User: The target is a bacterial DUF1330 domain-containing protein, and the binder is a nanobody.

Target: MSAYLIVEFTVKDPETYRERYAPIAGQTAKQHAGEVIAGNREFLHGDGSLTSGALVRFTDRETALRWYNSPEFQQLIDVRGVAMDARFSLLDGLPMRADDVRQPV

Starting nanobody: QVQLQESGGGLVQAGGSLRLSCAASGYDLSLGPSGWYRQAPGKEREFVAAISAGGSTKYADSVKGRFTISRDNAKNTVYLQMNSLKPEDTAVYYCAARDFWTFKFGYWGQGTQVTVSS

Co-folded model of the target and the binder:
């Protein structure tokens, strides 16, 4: 089943983010079939210290973790720390329940 | 270093056509949406057209049926075919690409001038 990465972040250094982090980090995620499927988060309640958010879909949990732990993504850890404050968390997608399956007409 | 470079602007008579190109380096346009905005003198920059990572397109009402956006992933280039040009299409046209993580257009070209004479 699909896995979903929640990325929450606040950009501290826009130039480092734009030039050294975002394009490279994005390419590493695409190389592992990551796809941003939601963003432009409106904060409704709670701790708002991380102002931006995106939802990234991966084929499965193993693929998402292989990306996250990959040398090409991990080598960005110092650049990421300069560019932004961030929290990454990973969720399993739920399987479609049998009673949720749309029947053929 | 991320760069978006527009080309293909110029002077054209009303009813004519132009094709704009935007070549990207340091950023893979297939990561997300890219598109075109324009700004006429004394006016705010306005949306023209966008193409998603999956190839879906959107257009401003003022250009629907006349302009077509497309992307060539192998060349890392987005195009705007502009047909049936009108004097009100006169503007500087900017290429923009969405930052993969924020869903905002985070990268902009320097612009190319399009002038449509009556």
């Amino acid at each position: 089943m699909s896995a979903y990465l929640i990325v929450e972040f606040t950009v501290k250094d826009p130039e480092t983010y734009r030039e050294r982090y975002a394009p490279i980090a994005g390419q590493t995620a695409k190389q592992h079939a990551g796809e941003v499927i939601a963003g432009n988060r409106e904060f409704l309640h709670g701790d708002g210290s991380l102002t931006s958010g995106a939802l990234v879909r991966f084929t499965d949990r193993e693929t998402a973790l292989r990306w996250y732990n990959s040398p090409e993504f991990q080598q960005l850890i110092d650049v990421r720390g300069v560019a932004m404050d961030a929290r990454f968390s990973l969720l399993d997608g739920l399987p479609m329940r049998a009673d949720d399956v749309r029947q053929p007409v | 270093q991320v760069q978006l470079q527009e080309s293909g602007g110029g002077l054209v008579q009303a009813g004519g056509s132009l094709r704009l190109s935007c070549a990207a380096s340091g950023y893979d346009l297939s990561l997300g949406p890219s598109g075109w905005y324009r700004q006429a003198p004394g006016k705010e920059r306005e949306f023209v057209a966008a193409i998603s990572a999956g190839g879906s397109t959107k257009y401003a009402d003022s250009v629907k049926g006349r302009f077509t956006i497309s992307r060539d992933n192998a060349k890392n280039t987005v195009y705007l075919q502009m047909n049936s040009l009108k004097p009100e299409d006169t503007a500087v046209y900017y290429c923009a690409a969405r930052d993969f993580w924020t869903f905002k257009f985070g990268y902009w070209g320097q612009g190319t001038q399009v002038t449509v004479s009556s």

Where is the site?

Model: It spans the target's helical stretch from Glu15 to Lys30, neighbouring strands bearing Phe9, Glu35 and Val36, and a loop at Asn40. Numbering is sequential along each chain, not by an antibody scheme. All structures and binding effects here come from computation, not measurement.

User: In round one, would the nanobody edit p.Tyr107Gln bind better or worse?

Model: Far worse, by prediction. CDR3's Tyr107 packs against target Arg18 and hydrogen-bonds to its backbone. Glutamine yields no reliable pose, suggesting the ring matters.

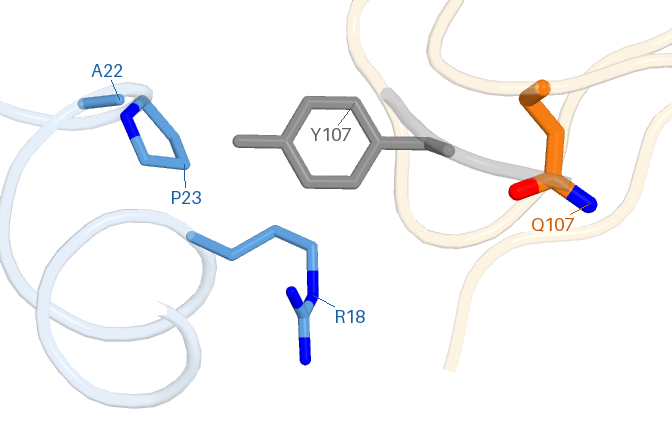
p.Tyr107Gln near target Arg18, Ala22 and Pro23, with the old side chain gray, the new orange and the target blue. The close-ups each come from a single predicted structure, whose polar contacts are dashed; the description keeps to bonds found in a majority of the models.

User: How does p.Trp101Leu + p.Tyr107Ile look?

Model: Poor; predicted binding deteriorates sharply. CDR3's Trp101 nestles among target residues including Phe9, Ala22 and Ala25, hydrogen-bonding to Ala22's backbone. Both replacements lack rings and side-chain donors, and no dependable pose remains.

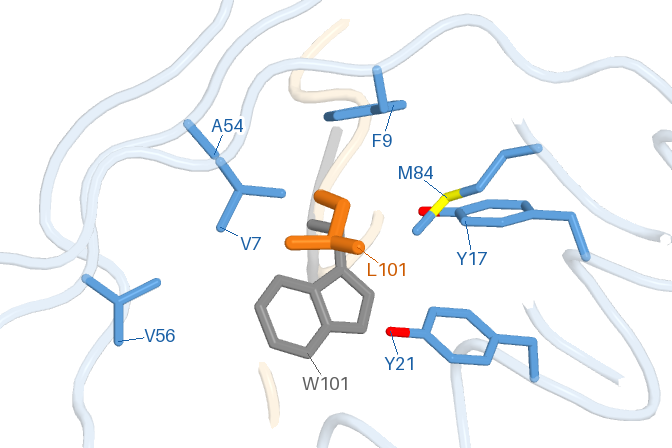
p.Trp101Leu near target Phe9, Tyr17 and Val56.

User: Could p.Asp28Lys + p.Phe103Ile boost binding?

Model: No, binding is predicted to fall. CDR1's Asp28 forms a salt bridge with target Lys30, while CDR3's Phe103 rests against target Val36. Charge reversal may cause repulsion, but the pose is uncertain and either edit could contribute.

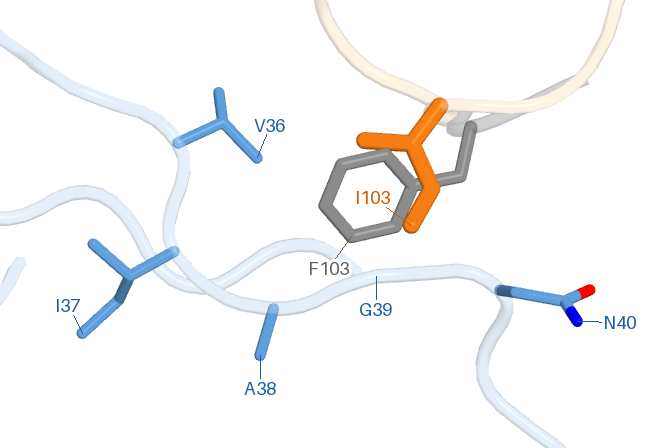
p.Phe103Ile near target Val36, Ala38 and Gly39.

User: Does p.Leu31Thr + p.Thr102Val impair binding?

Model: Yes, severely in the model. CDR1's Leu31 contacts target Gly26 and Lys30; CDR3's Thr102 contacts target Phe9 and Tyr17. One loses hydrophobic reach, the other a hydroxyl, and the binder finds no convincing placement.

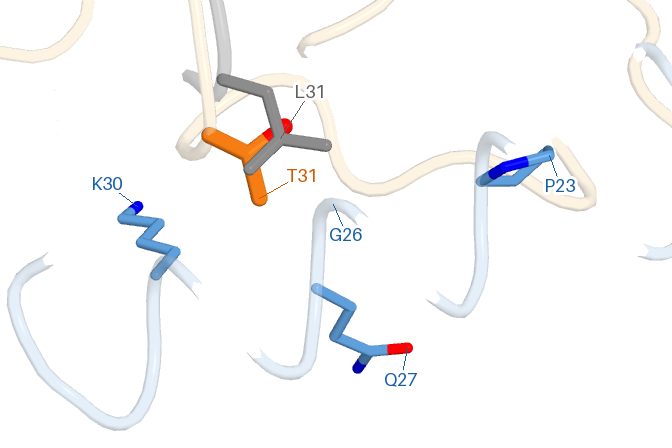
p.Leu31Thr near target Gly26 and Lys30.

User: What is your estimate for p.Gly106Leu?

Model: It strengthens binding, by this estimate, and becomes the best design so far. Glycine at this CDR3 position only grazes target Arg18. Leucine packs against both Tyr17 and Arg18, plausibly filling unused space.

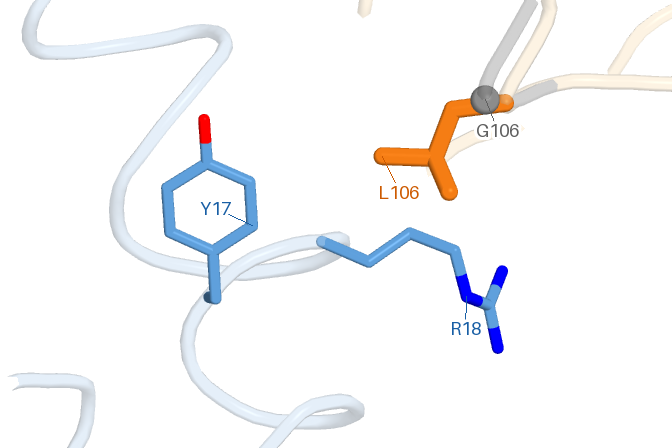
p.Gly106Leu near target Tyr17 and Arg18.

User: How does p.Asp99Glu + p.Trp101Gln change binding?

Model: It greatly erodes predicted binding. CDR3's Glu99 keeps aspartate's hydrogen bond to target Tyr17. Gln101 reaches target Phe9, Ala54 and Tyr17, but gives up tryptophan's hold on Ala22, Ala25 and Gly26, the likelier cost.

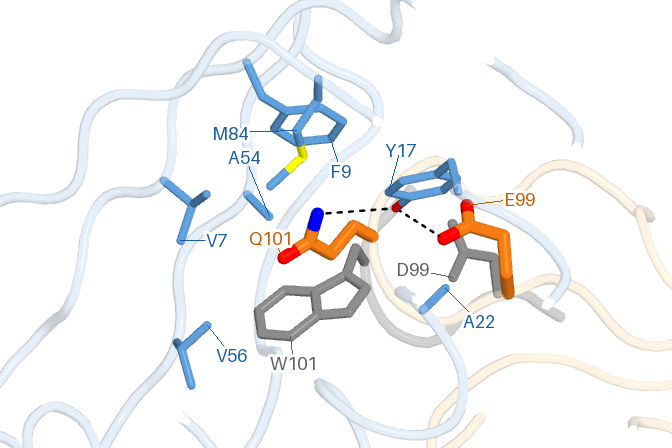
p.Asp99Glu + p.Trp101Gln near target Phe9, Tyr17 and Ala22.

User: Would p.Tyr27His + p.Phe100Trp bind better or worse than the best design so far?

Model: Worse, as modelled. CDR1's His27 loses tyrosine's contact with target Pro23. CDR3's Trp100 covers more of the target around Val36, yet neighbouring Trp101 loses its hydrogen bond to target Ala22, perhaps through crowding.

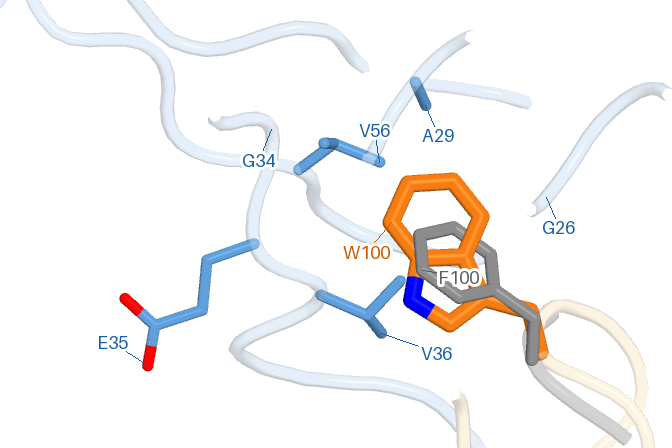
p.Phe100Trp near target Ala29, Glu35 and Val36.

User: How does p.Ser30Gln + p.Leu106Ile look?

Model: Poor; computed binding drops steeply. CDR1's Ser30 hydrogen-bonds through its backbone to target Lys30, and Leu106 lies against target Tyr17 and Arg18. The longer glutamine or beta-branched isoleucine may fit badly; no trustworthy pose shows which.

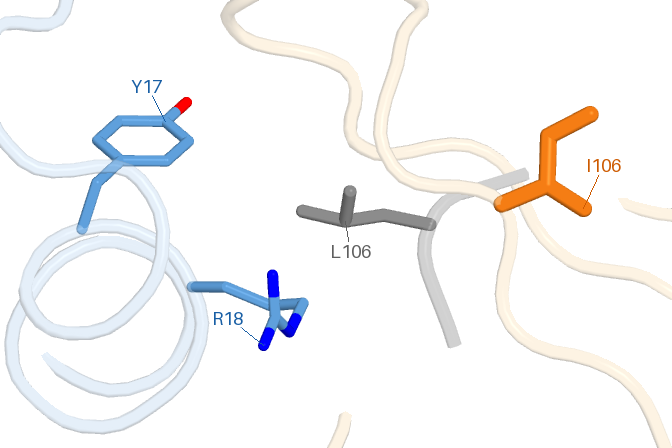
p.Leu106Ile near target Tyr17 and Arg18.

User: Could p.Gly54Arg + p.Phe103Gln boost binding?

Model: Yes, the prediction improves, and both edits carry forward. Neither old residue has a steady contact in the best design so far. CDR2's Arg54 forms a salt bridge with target Glu35, despite the like charge of target Arg57 nearby, and Gln103 meets target Val36. Either could help.

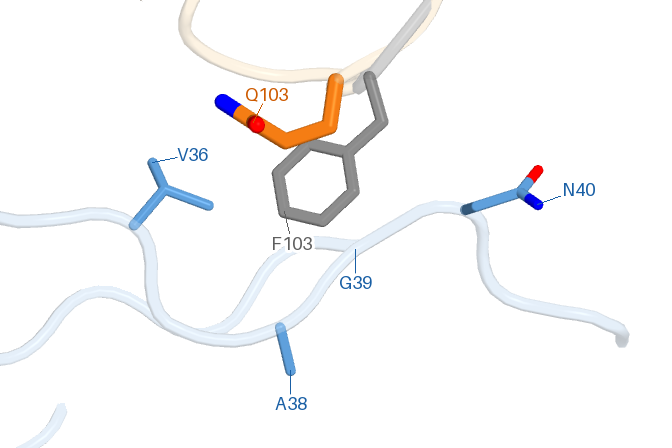
p.Phe103Gln near target Val36, Gly39 and Asn40.

User: Does p.Ser30Arg + p.Lys104Pro impair binding?

Model: Yes, a large loss is predicted, with no reliable pose. Arginine puts positive charge where serine bonds to target Lys30. CDR3's Lys104 merely brushes target Asn40, but proline could distort the loop.

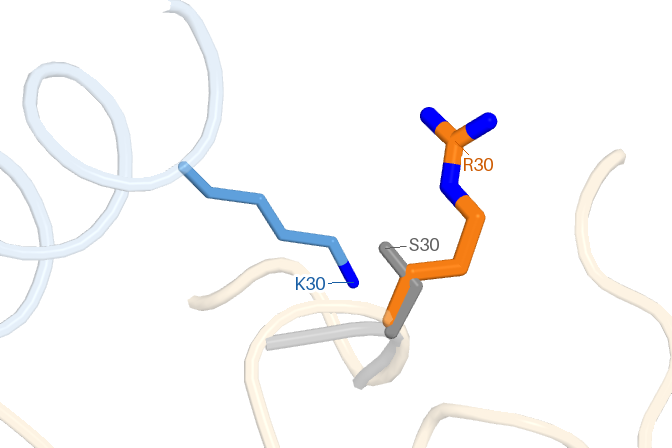
p.Ser30Arg near target Lys30, overlaid on the earlier design's pose.

User: Does p.Phe100His strengthen, weaken or preserve binding?

Model: It weakens it, by this estimate. Histidine keeps phenylalanine's contacts with target Gly26 and Val36 but loses Ala29. This nonpolar patch probably suits a polar ring less well.

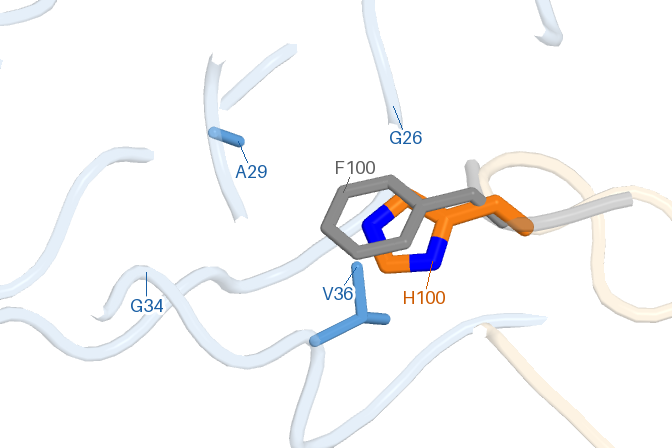
p.Phe100His near target Gly26, Ala29 and Val36.

User: What does p.Tyr27Asp + p.Asp99Tyr + p.Trp101Tyr do?

Model: It erodes predicted binding drastically. The edits replace the binder's partners for target Pro23, Tyr17 and Ala22 together. No credible pose survives, so their effects cannot be separated.

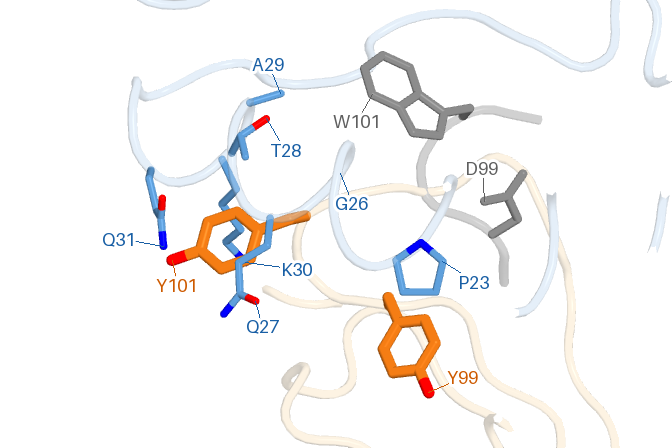
p.Asp99Tyr + p.Trp101Tyr with target Pro23, Gly26 and Lys30, overlaid on the earlier design's pose.

User: Would p.Gly26Leu + p.Phe100Leu bind better or worse?

Model: Better, by prediction, and both are kept. The binder's Leu26, in CDR1, skims target Pro23 just as glycine does. Leu100 retains only target Val36, which Trp101 now also reaches, while Asp28 regains its salt bridge to target Lys30. Those last shifts also accompany His100, so the contacts don't fully explain the gain.

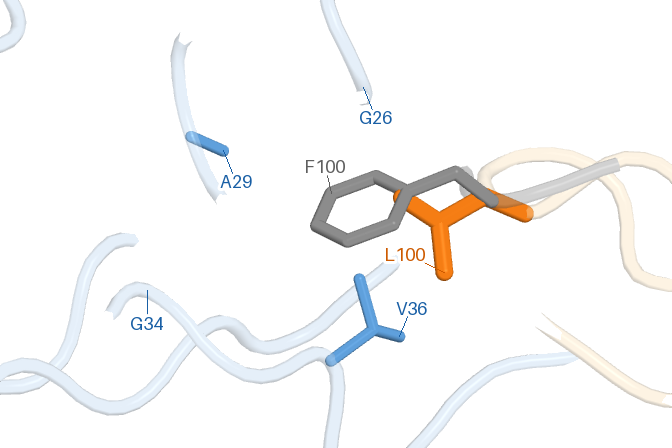
p.Phe100Leu near target Gly26, Ala29 and Val36.

User: How does p.Gln103Asn + p.Leu106Gly look?

Model: Poor; modelled binding deteriorates badly. Asn103 loses glutamine's faint touch around target Val36, and Gly106 gives up leucine's packing on target Tyr17. Given leucine's benefit in round five, its removal is the likelier cause.

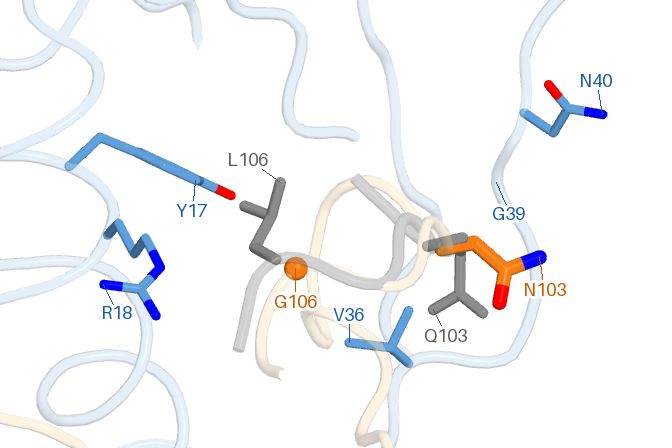
p.Gln103Asn + p.Leu106Gly near target Tyr17, Arg18 and Val36.

User: Could p.Pro33Gly boost binding?

Model: Yes, a boost is predicted, making this the best design so far. Neither residue at this CDR1 position steadily touches the target. Leu100 gains target Gly26 while Thr102 loses target Tyr17, so added flexibility may let the loops resettle.

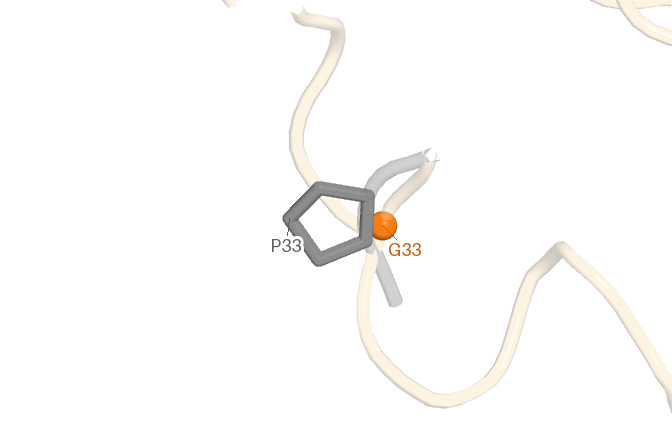
p.Pro33Gly, with no target residue close enough to draw.

User: Does p.Gly32Asn impair binding?

Model: No; predicted binding stays about level, and the edit is set aside. Neither residue at this CDR1 position holds the target. A hydrogen bond appears between Lys104 and target Asn40, without evident benefit.

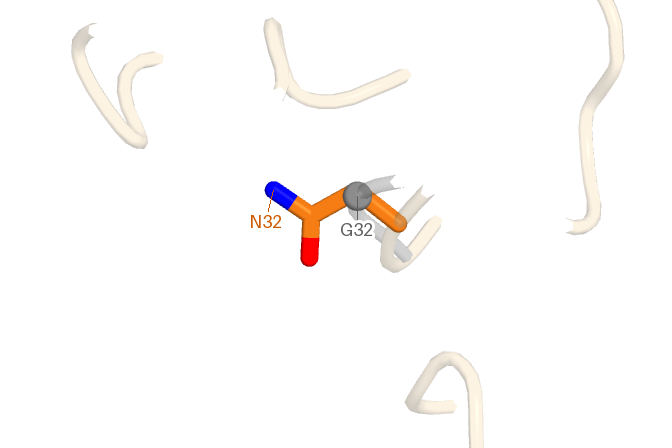
p.Gly32Asn, with no target residue close enough to draw.

User: What is your estimate for p.Asp99Asn + p.Leu100Met + p.Thr102Leu?

Model: Much weaker binding, by this estimate. Asn99 still hydrogen-bonds to target Tyr17 but no longer packs against it. Met100 trades target Gly26 for Ala29, and Leu102 adds target Tyr17. Meanwhile Trp101 loses target Ala22 and Ala25, suggesting that its new neighbours dislodge it.

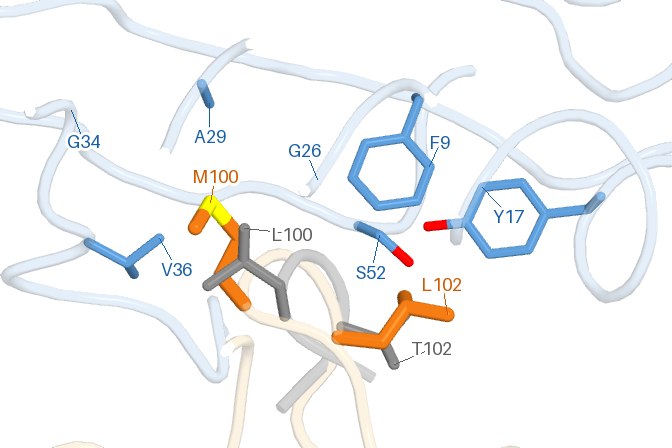
p.Leu100Met + p.Thr102Leu near target Phe9, Tyr17 and Val36.

User: How does p.Tyr27Leu + p.Leu31Ile + p.Gly32Asn change binding?

Model: It boosts predicted binding, and all three carry forward. Leu27 keeps the contact with target Pro23, Ile31 keeps target Gly26 and Lys30, and Asn32 makes no steady contact. Since Asn32 alone is neutral, the hydrophobic swaps may fit better, though no new contact shows it.

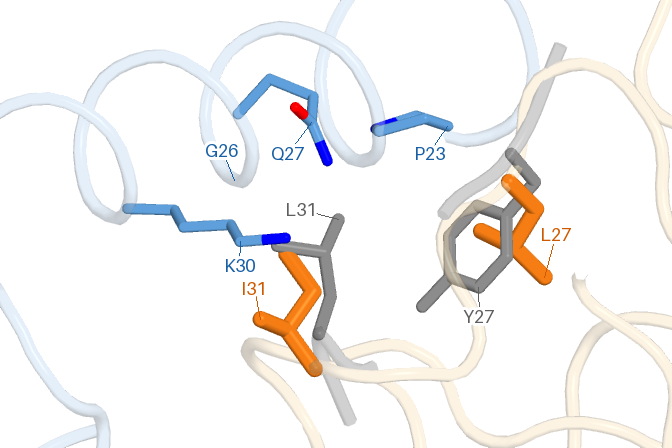
p.Tyr27Leu + p.Leu31Ile near target Pro23, Gly26 and Lys30.

User: Would p.Ile31Pro + p.Leu100Lys bind better or worse?

Model: Far worse, as computed, with no settled pose. Proline may bend CDR1 where isoleucine meets target Gly26 and Lys30, and lysine brings charge to leucine's nonpolar contact with target Val36.

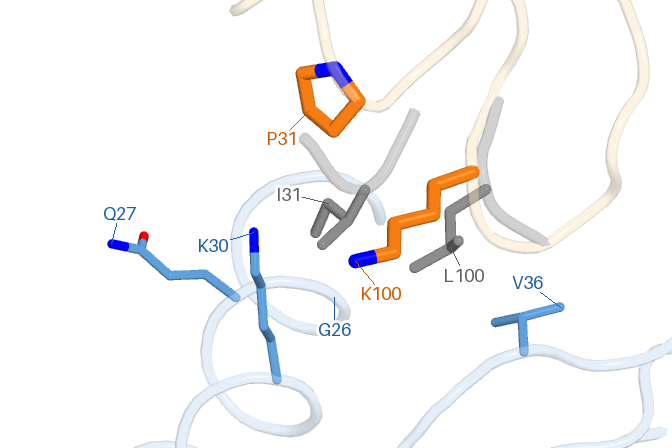
p.Ile31Pro + p.Leu100Lys near target Gly26, Lys30 and Val36.

User: Which design is best overall?

Model: The one from round eighteen, predicted to bind far better than the start, with a confidently modelled interface. It carries p.Gly26Leu + p.Tyr27Leu + p.Leu31Ile + p.Gly32Asn + p.Pro33Gly + p.Gly54Arg + p.Phe100Leu + p.Phe103Gln + p.Gly106Leu.

Final nanobody: QVQLQESGGGLVQAGGSLRLSCAASLLDLSINGSGWYRQAPGKEREFVAAISARGSTKYADSVKGRFTISRDNAKNTVYLQMNSLKPEDTAVYYCAARDLWTQKFLYWGQGTQVTVSS

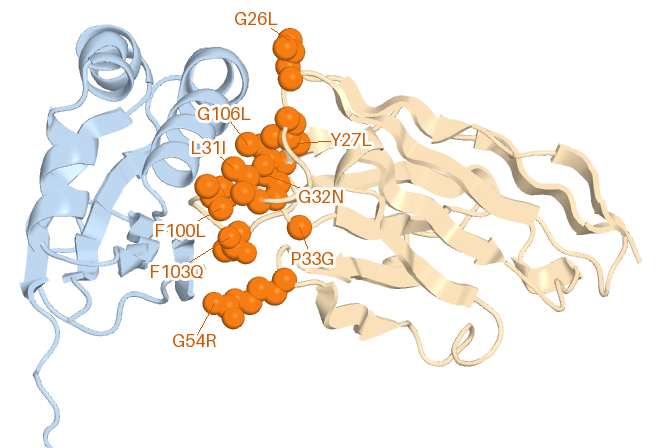
The final complex, with the target pale blue, the binder pale orange and changed side chains as orange spheres.

User: What does this target want from a binder?

Model: The predictions favor a CDR3 built around Trp101, seated among target Phe9, Ala22, Ala25 and Gly26. Around it, they favor Asp99 bonding to target Tyr17, nonpolar Leu100 on target Val36, small Thr102 by target Phe9, and Leu106 and aromatic Tyr107 against the target's Tyr17–Arg18 patch.

In CDR1, they favor hydrophobic side chains at 27 and 31 along the target helix, Asp28 and Ser30 facing target Lys30, and flexible glycine at 33. CDR2's Arg54 offers a partner for target Glu35.

They disfavor removing the ring at 107, replacing or crowding Trp101, polar residues at 100, positive charge near target Lys30 and new prolines in these loops. Most of these cautions come from combined edits; those about Tyr107 and His100 have the most direct support.